How does a protein grip a surface made largely of loops, where aromatic rings lie among charged side chains? A binder must shield the rings from water while leaving the charges with solvent or a partner. That is the problem posed by our target, a DUF2461 domain-containing protein from Bacteroidales, and we approach it through a ranked series of nanobody variants. Every structure, and every verdict on whether an edit helps, harms or maintains binding, is computed rather than measured.

Here is the target: MAEVFRFLKELKENNNREWFNAHKEWYLAVKARHEDFINQVIPALAVTEPDVDGLTAKDCIFRIYRDVRFSPNKEPYKTHIGAYMVKGGKQSPRAGYYVHIEPGNCMIGGGIWCPEPSLLKALRKDVYDNIDEFTGILRDAKFQKYYVLEGEKLKKVPAPFPADFPEGDLLKYKSYTVSNYVPDSFFEREDVVERCVERLLLMQPFNRFLNYTVEETWR

Here is the starting nanobody: QVQLVETGGGLVQPGGSLRLSCTASGFSFSRYNMHWVRQAPGKGLEWLSSISPDGGTTSYADSVKGRFTISRDNAKNTLYLQMNSLQPDDTAVYFCARTIEIFGNIDDVYWGQGTQVTVSS

In silico complex, binder last:
Amino acid sequence: MAEVFRFLKELKENNNREWFNAHKEWYLAVKARHEDFINQVIPALAVTEPDVDGLTAKDCIFRIYRDVRFSPNKEPYKTHIGAYMVKGGKQSPRAGYYVHIEPGNCMIGGGIWCPEPSLLKALRKDVYDNIDEFTGILRDAKFQKYYVLEGEKLKKVPAPFPADFPEGDLLKYKSYTVSNYVPDSFFEREDVVERCVERLLLMQPFNRFLNYTVEETWR
Amino acid sequence: QVQLVETGGGLVQPGGSLRLSCTASGFSFSRYNMHWVRQAPGKGLEWLSSISPDGGTTSYADSVKGRFTISRDNAKNTLYLQMNSLQPDDTAVYFCARTIEIFGNIDDVYWGQGTQVTVSS
């Protein structure tokens, strides 16, 4: 993984098509290393999380290319590589597991990013109706050691929930995602697959809570 | 099947207005960022505007800011572009497009077939 970090650092300093094309073989080696890593993570994770069984790195990995056609930022390449392991693939409405490799900004996490409004409403309802279970997951000592629920929030508790609901802040999220930020060295050890899987499984109760809602609403 | 169908194009005089629509089917419209992009004759693609899934965040290219307004109606699975003060250099094929952002990664791009807008006296 050290070569992956070297490539991404150089890409950040040389984010243009000429440099990238001149170093295309280097990128292909980096891509192969990333695919190999994710293809090792998936079956190891699947031992305890059957929802990821049968996925491949190809199903989970995002491309290095930025689509500049939709942005004023015209830099053609991402300076990170990411993989999202979720039943049904990256566009699935289900909660999944995300691994983010970016120099100085690595993260292990998951959940449901920006669900459609009807799913979000259903998720909030289940959080409200099962608040003791939800807070129990978030406040578990092992979970809380590594993960934080974070993201963009509404300013007020949304209808139809009581404005003075004691845990009302947990109903304001526009996504239900948790994150654990790790140093670059996390990915540079020989036992990285085992450690990554162990870290991801700590958030499994969070994903299972959310996926219960998804399975009731969107089969 | 995923479909994006643009309508509302046509011929308009300089200074005039048009409202484009983009009707979506075959996917969860309200989950996606939506965009308007145009291609003038003999030129590359030009990004014009984007709108977030809930409609709460919009952005515009400098070339259209103040003249064009993007909006969406998630109940009708429809994206809109209100175009005012049209000039001959706004003549182009106008496309809508969808993207989804997953943990900061843009994915799942799909384009409509486009609708022709011609601004001419």

Numbering is sequential along each chain. Each mutant is made from the running best, initially this nanobody, and compared with it.

## Mutant 1: His35Ile

His35Ile, in CDR1, is predicted to weaken binding. The histidine rests against the target's Phe70, a loop residue also contacted by the binder's framework and CDR3. The mutant has no reliable bound arrangement, so we can only infer that a flat ring suits this spot better than a branched chain.

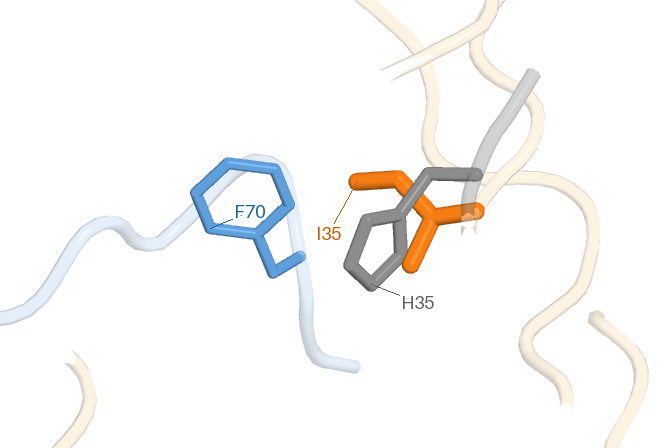
His35Ile is shown beside target Phe70, with the old side chain gray, the new one orange and the target blue. These views use one predicted model apiece and draw its polar contacts as dashes; a bond that most other predictions lack is treated as absent in the text.

## Mutant 2: Ser50Leu + Asn105Ile

With Ser50Leu + Asn105Ile, the nanobody is less likely to bind, by the model. Ser50 in CDR2 only grazes target Phe70, whereas Asn105 in CDR3 lies against target Phe62 and hydrogen-bonds to His80 and Tyr98. An isoleucine side chain cannot make those bonds, a plausible cost, but the mutant's placement is uncertain and neither edit is tested alone.

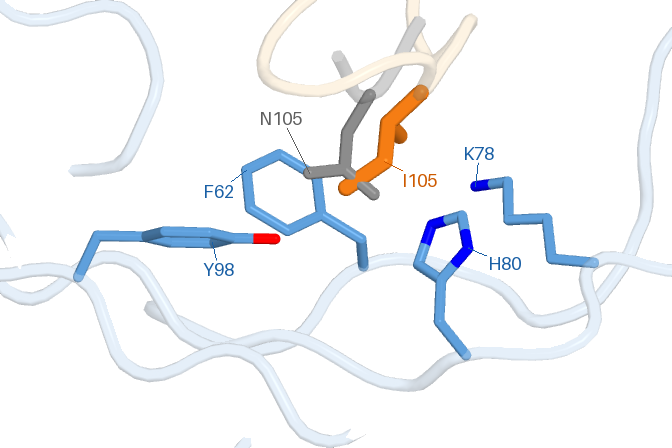
Asn105Ile is shown with target Phe62, Lys78, His80 and Tyr98.

## Mutant 3: Asp54Ala + Gly104Asp

Asp54Ala + Gly104Asp is predicted to destabilize the complex. Alanine removes the CDR2 carboxylate that forms a salt bridge with target Lys174. In CDR3, aspartate adds bulk and charge where glycine skims target His80 and Trp113. Either could hurt, and there is no trustworthy structure to consult.

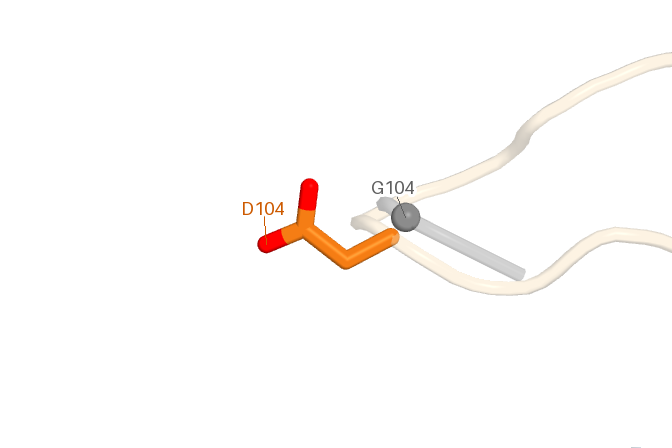
Gly104Asp is shown, with no target residue near enough to draw.

## Mutant 4: His35Tyr + Asn105Arg

The pair His35Tyr + Asn105Arg is predicted to weaken binding. Both side chains grow, the first beside target Phe70 and the second where asparagine bonds to target His80 and Tyr98. Crowding is a reasonable guess, though the model cannot place this mutant with confidence.

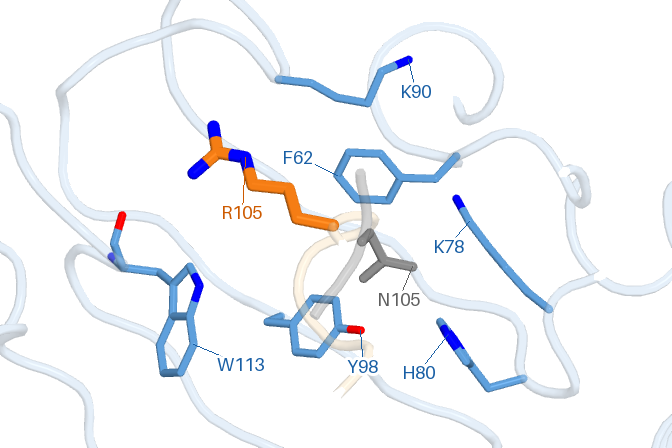
Asn105Arg is shown with target Phe62, Lys78, His80, Lys90, Tyr98 and Trp113.

## Mutant 5: Asp108Gln

Asp108Gln, in CDR3, makes the nanobody less likely to bind, by the model. The aspartate leans on target Gln91, and glutamine is longer and uncharged. Without a dependable mutant structure, the contacts do not explain the loss.

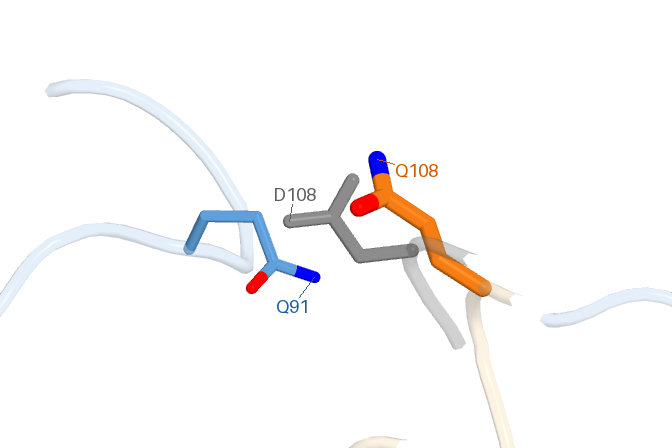
Asp108Gln is shown beside target Gln91.

## Mutant 6: Ser28Thr

Ser28Thr is predicted to leave binding about the same. This CDR1 serine hydrogen-bonds to target Glu116, while threonine simply sits against it, suggesting that the bond is dispensable. The starting nanobody is still the running best.

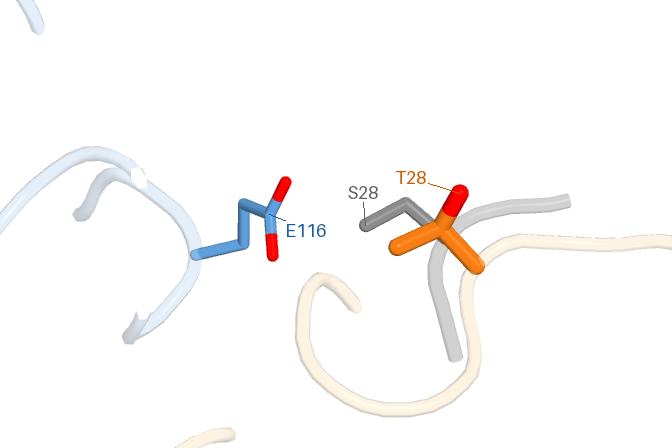
Ser28Thr is shown beside target Glu116.

## Mutant 7: Asp107Glu

Asp107Glu is predicted to strengthen binding and gives us a new running best. This CDR3 position keeps its charge and its contact with target Phe62, but gives up a hydrogen bond to target Gln91. Meanwhile, binder Asn105 gains one to target Lys78. The extra methylene may let the loop settle more favorably.

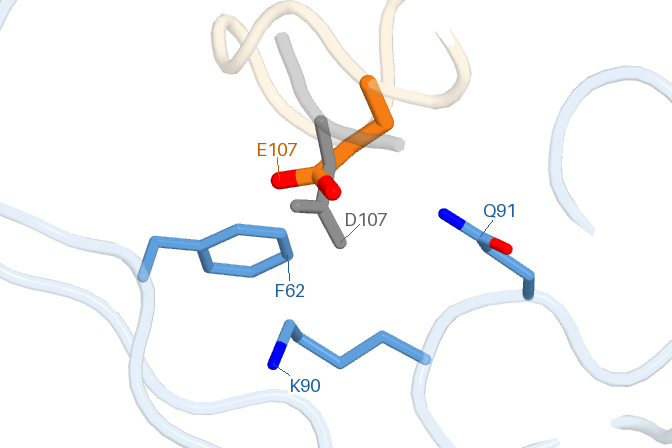
Asp107Glu is shown with target Phe62, Lys90 and Gln91.

## Mutant 8: Ile100Leu

Ile100Leu, also in CDR3, is predicted to stabilize the complex, so we carry it forward. Isoleucine has no lasting contact with the target, whereas leucine meets target Gln91. Since the two are isomers, shape is the likely explanation: leucine branches one carbon farther from the backbone.

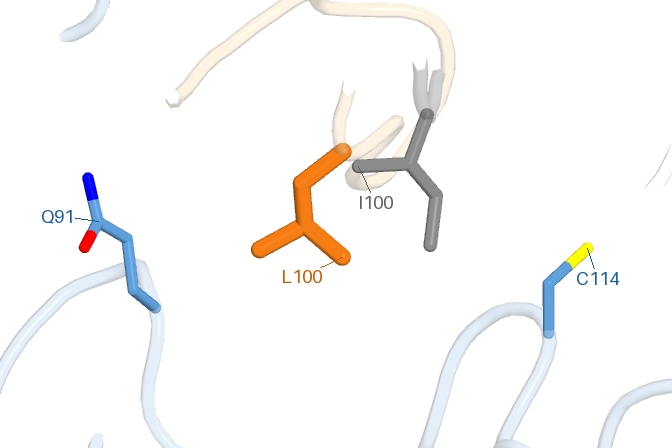
Ile100Leu is shown with target Gln91 and Cys114.

## Mutant 9: Ser30His

Ser30His, in CDR1, is predicted to weaken binding. Serine touches target Pro117, in a helix, and histidine reaches Glu116 as well. However, binder Ser28 loses its hydrogen bond to Glu116, binder Arg31 loses one to the backbone of target Ser92, and binder Ile106 parts from target Asp67. The larger residue seems to gain contact at the expense of others.

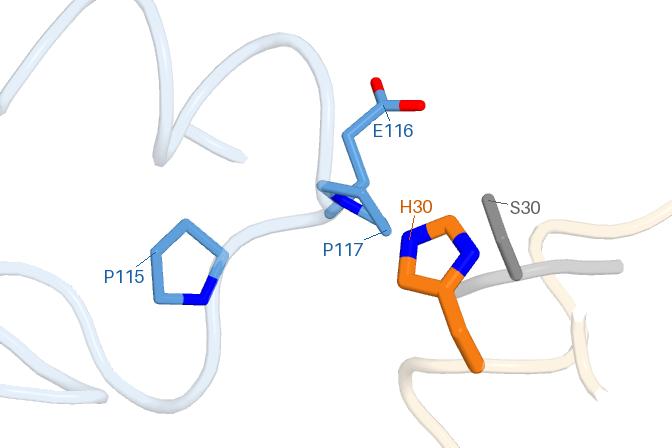
Ser30His is shown with target Pro115, Glu116 and Pro117.

## Mutant 10: Ser52Lys + Val109Pro

With Ser52Lys + Val109Pro, the nanobody is more likely to bind, by the model, and both edits join the running best. Position 52 in CDR2 makes no persistent target contact before or after. In CDR3, proline rests on target Phe70 as valine does. Binder Ile102, Ile106 and Asp108 lose their packing against target Lys90, Asp67 and Gln91, respectively, so the contacts do not account for the gain. Proline might stiffen the loop usefully, but we cannot credit either edit alone.

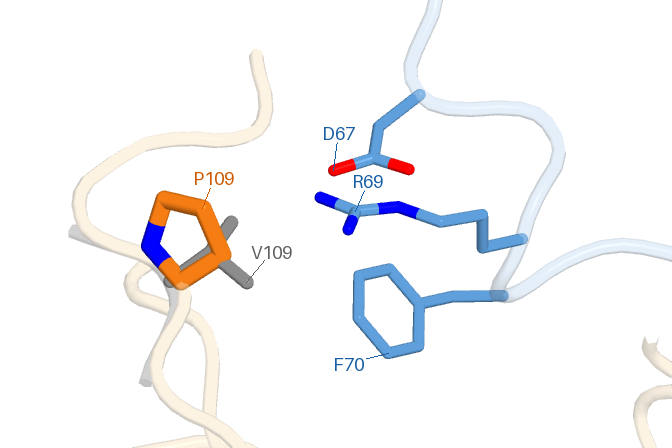
Val109Pro is shown with target Asp67, Arg69 and Phe70.

## Mutant 11: Ser30Arg + Asp108Lys

Ser30Arg + Asp108Lys is predicted to destabilize the complex severely. In the running best, Ser30 now hydrogen-bonds to target Glu116, and arginine makes a salt bridge there instead. Position 108 reverses its charge and trades a glancing contact with target Gln91 for one with Arg63. Some packing appears elsewhere, including against target Lys90, but binder Ile102 leaves target Gln91 and binder Asn105 loses its bond to target Lys78. Both positions have fared poorly when edited before, so either may contribute. A new salt bridge is no guarantee of a better design.

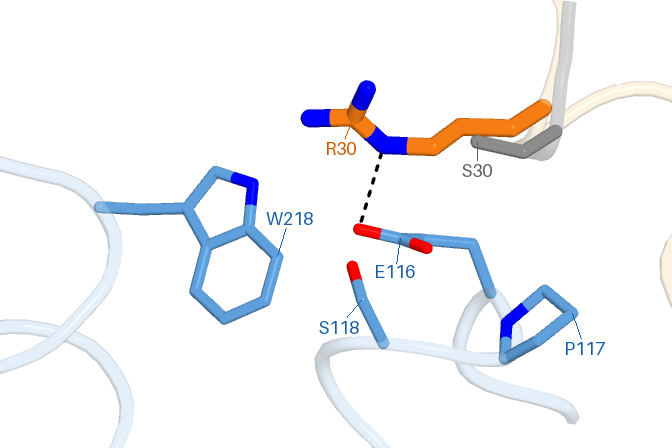
Ser30Arg is shown with target Glu116, Pro117, Ser118 and Trp218.

## Mutant 12: Phe103Gly + Gly104Phe

Phe103Gly + Gly104Phe is predicted to weaken binding greatly. Phe103 in CDR3 nestles among target Tyr84, Tyr98, Gly110 and Thr177, all on strands, and Trp113 on a loop. Moved one position along, the ring lies against target His100, with its backbone hydrogen-bonded to target His80, while Gly103 scarcely reaches Trp113. The new contacts apparently cannot make up for the vacated pocket.

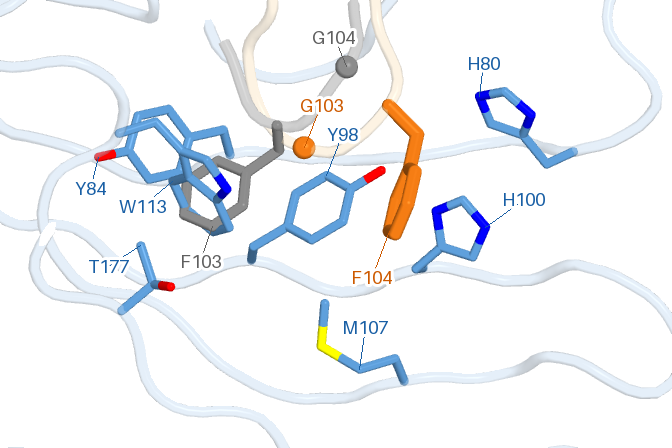
Phe103Gly + Gly104Phe is shown with target residues including His80, Tyr84, Tyr98, His100 and Trp113.

## Mutant 13: Phe103Gly

Phe103Gly alone leaves the nanobody far less likely to bind, by the model. Glycine makes a backbone hydrogen bond to target Tyr98, but the ring's packing is gone. Binder Ser30, Arg31 and Val37 also lose interactions with target Glu116, Pro93 and Phe70, respectively. Removing the ring is thus enough for a large loss, which suggests that it anchors the wider interface.

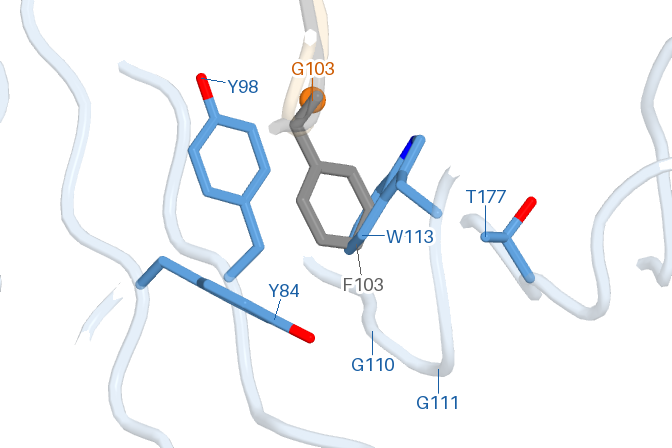
Phe103Gly is shown with target Tyr84, Tyr98, Gly110, Gly111, Trp113 and Thr177.

## Mutant 14: Ser28Gly

Ser28Gly is predicted to make little difference to binding and is not carried forward. By now the serine only brushes target Glu116, and glycine holds no steady contact. Together with the threonine result, this points to a tolerant edge position.

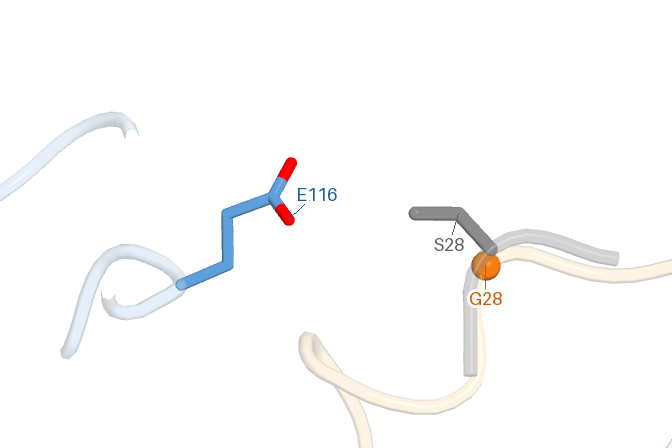
Ser28Gly is shown beside target Glu116.

## Mutant 15: Phe103Leu

Phe103Leu is predicted to destabilize the complex, though less than glycine does. Leucine keeps target Tyr84, Tyr98 and Trp113 and adds Phe62, but no longer packs against Gly110 or Thr177. Despite some added packing elsewhere, binder Asp54 loses its salt bridge to target Lys174, and binder Asn105 its bond to Tyr98. Hydrophobic bulk seems to do part of the job, with a broad aromatic ring fitting better.

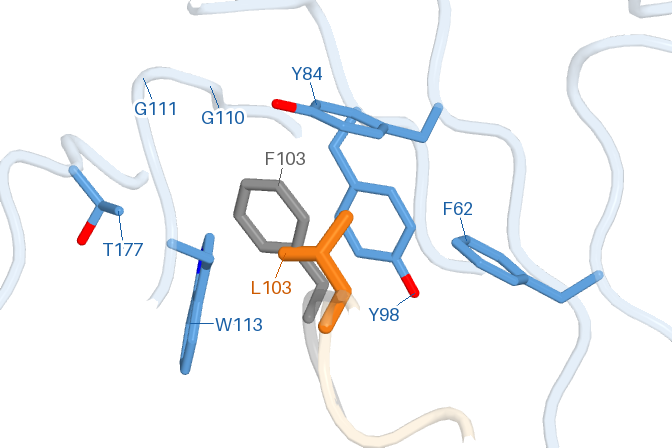
Phe103Leu is shown with target residues including Phe62, Tyr84, Tyr98 and Trp113.

## What this target wants

The best design overall is mutant 10, which carries Ser52Lys + Ile100Leu + Asp107Glu + Val109Pro. By the model, it is far more likely to bind than the start, although its interface is predicted with only moderate confidence.

Here is its sequence: QVQLVETGGGLVQPGGSLRLSCTASGFSFSRYNMHWVRQAPGKGLEWLSSIKPDGGTTSYADSVKGRFTISRDNAKNTLYLQMNSLQPDDTAVYFCARTLEIFGNIEDPYWGQGTQVTVSS

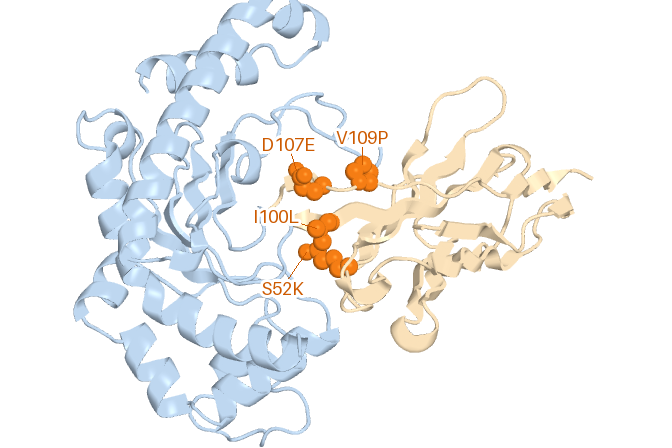
The whole final complex is shown with the target pale blue, the binder pale orange and the side chains that differ from the start as orange spheres.

The predictions favor a binder that covers both aromatic regions of this site. Phenylalanine at binder position 103 fills the pocket lined by target Tyr84, Tyr98 and Trp113. Binder His35, Val37, Trp47, Ala97, Thr99, Pro109 and Trp111 gather around target Phe70.

Polar partners complete the modelled interface. Binder Asn105 offers a small amide to target Lys78, His80 and Tyr98, binder Asp54 pairs with target Lys174, and binder Arg31 bonds to the target backbone at Gln91 and Ser92, though no mutant isolates their contributions. Around these, the predictions favor leucine at 100, glutamate at 107, and lysine at 52 together with proline at 109. They prefer to keep a small serine at 30 and aspartate at 108, and tolerate the small replacements tried at 28.

They argue against moving or removing the ring at 103, replacing His35, or putting hydrophobic or bulky residues at 105, though that last warning rests on paired edits. And they suggest judging each edit by the whole interface, since a contact gained in one place can come with losses in another.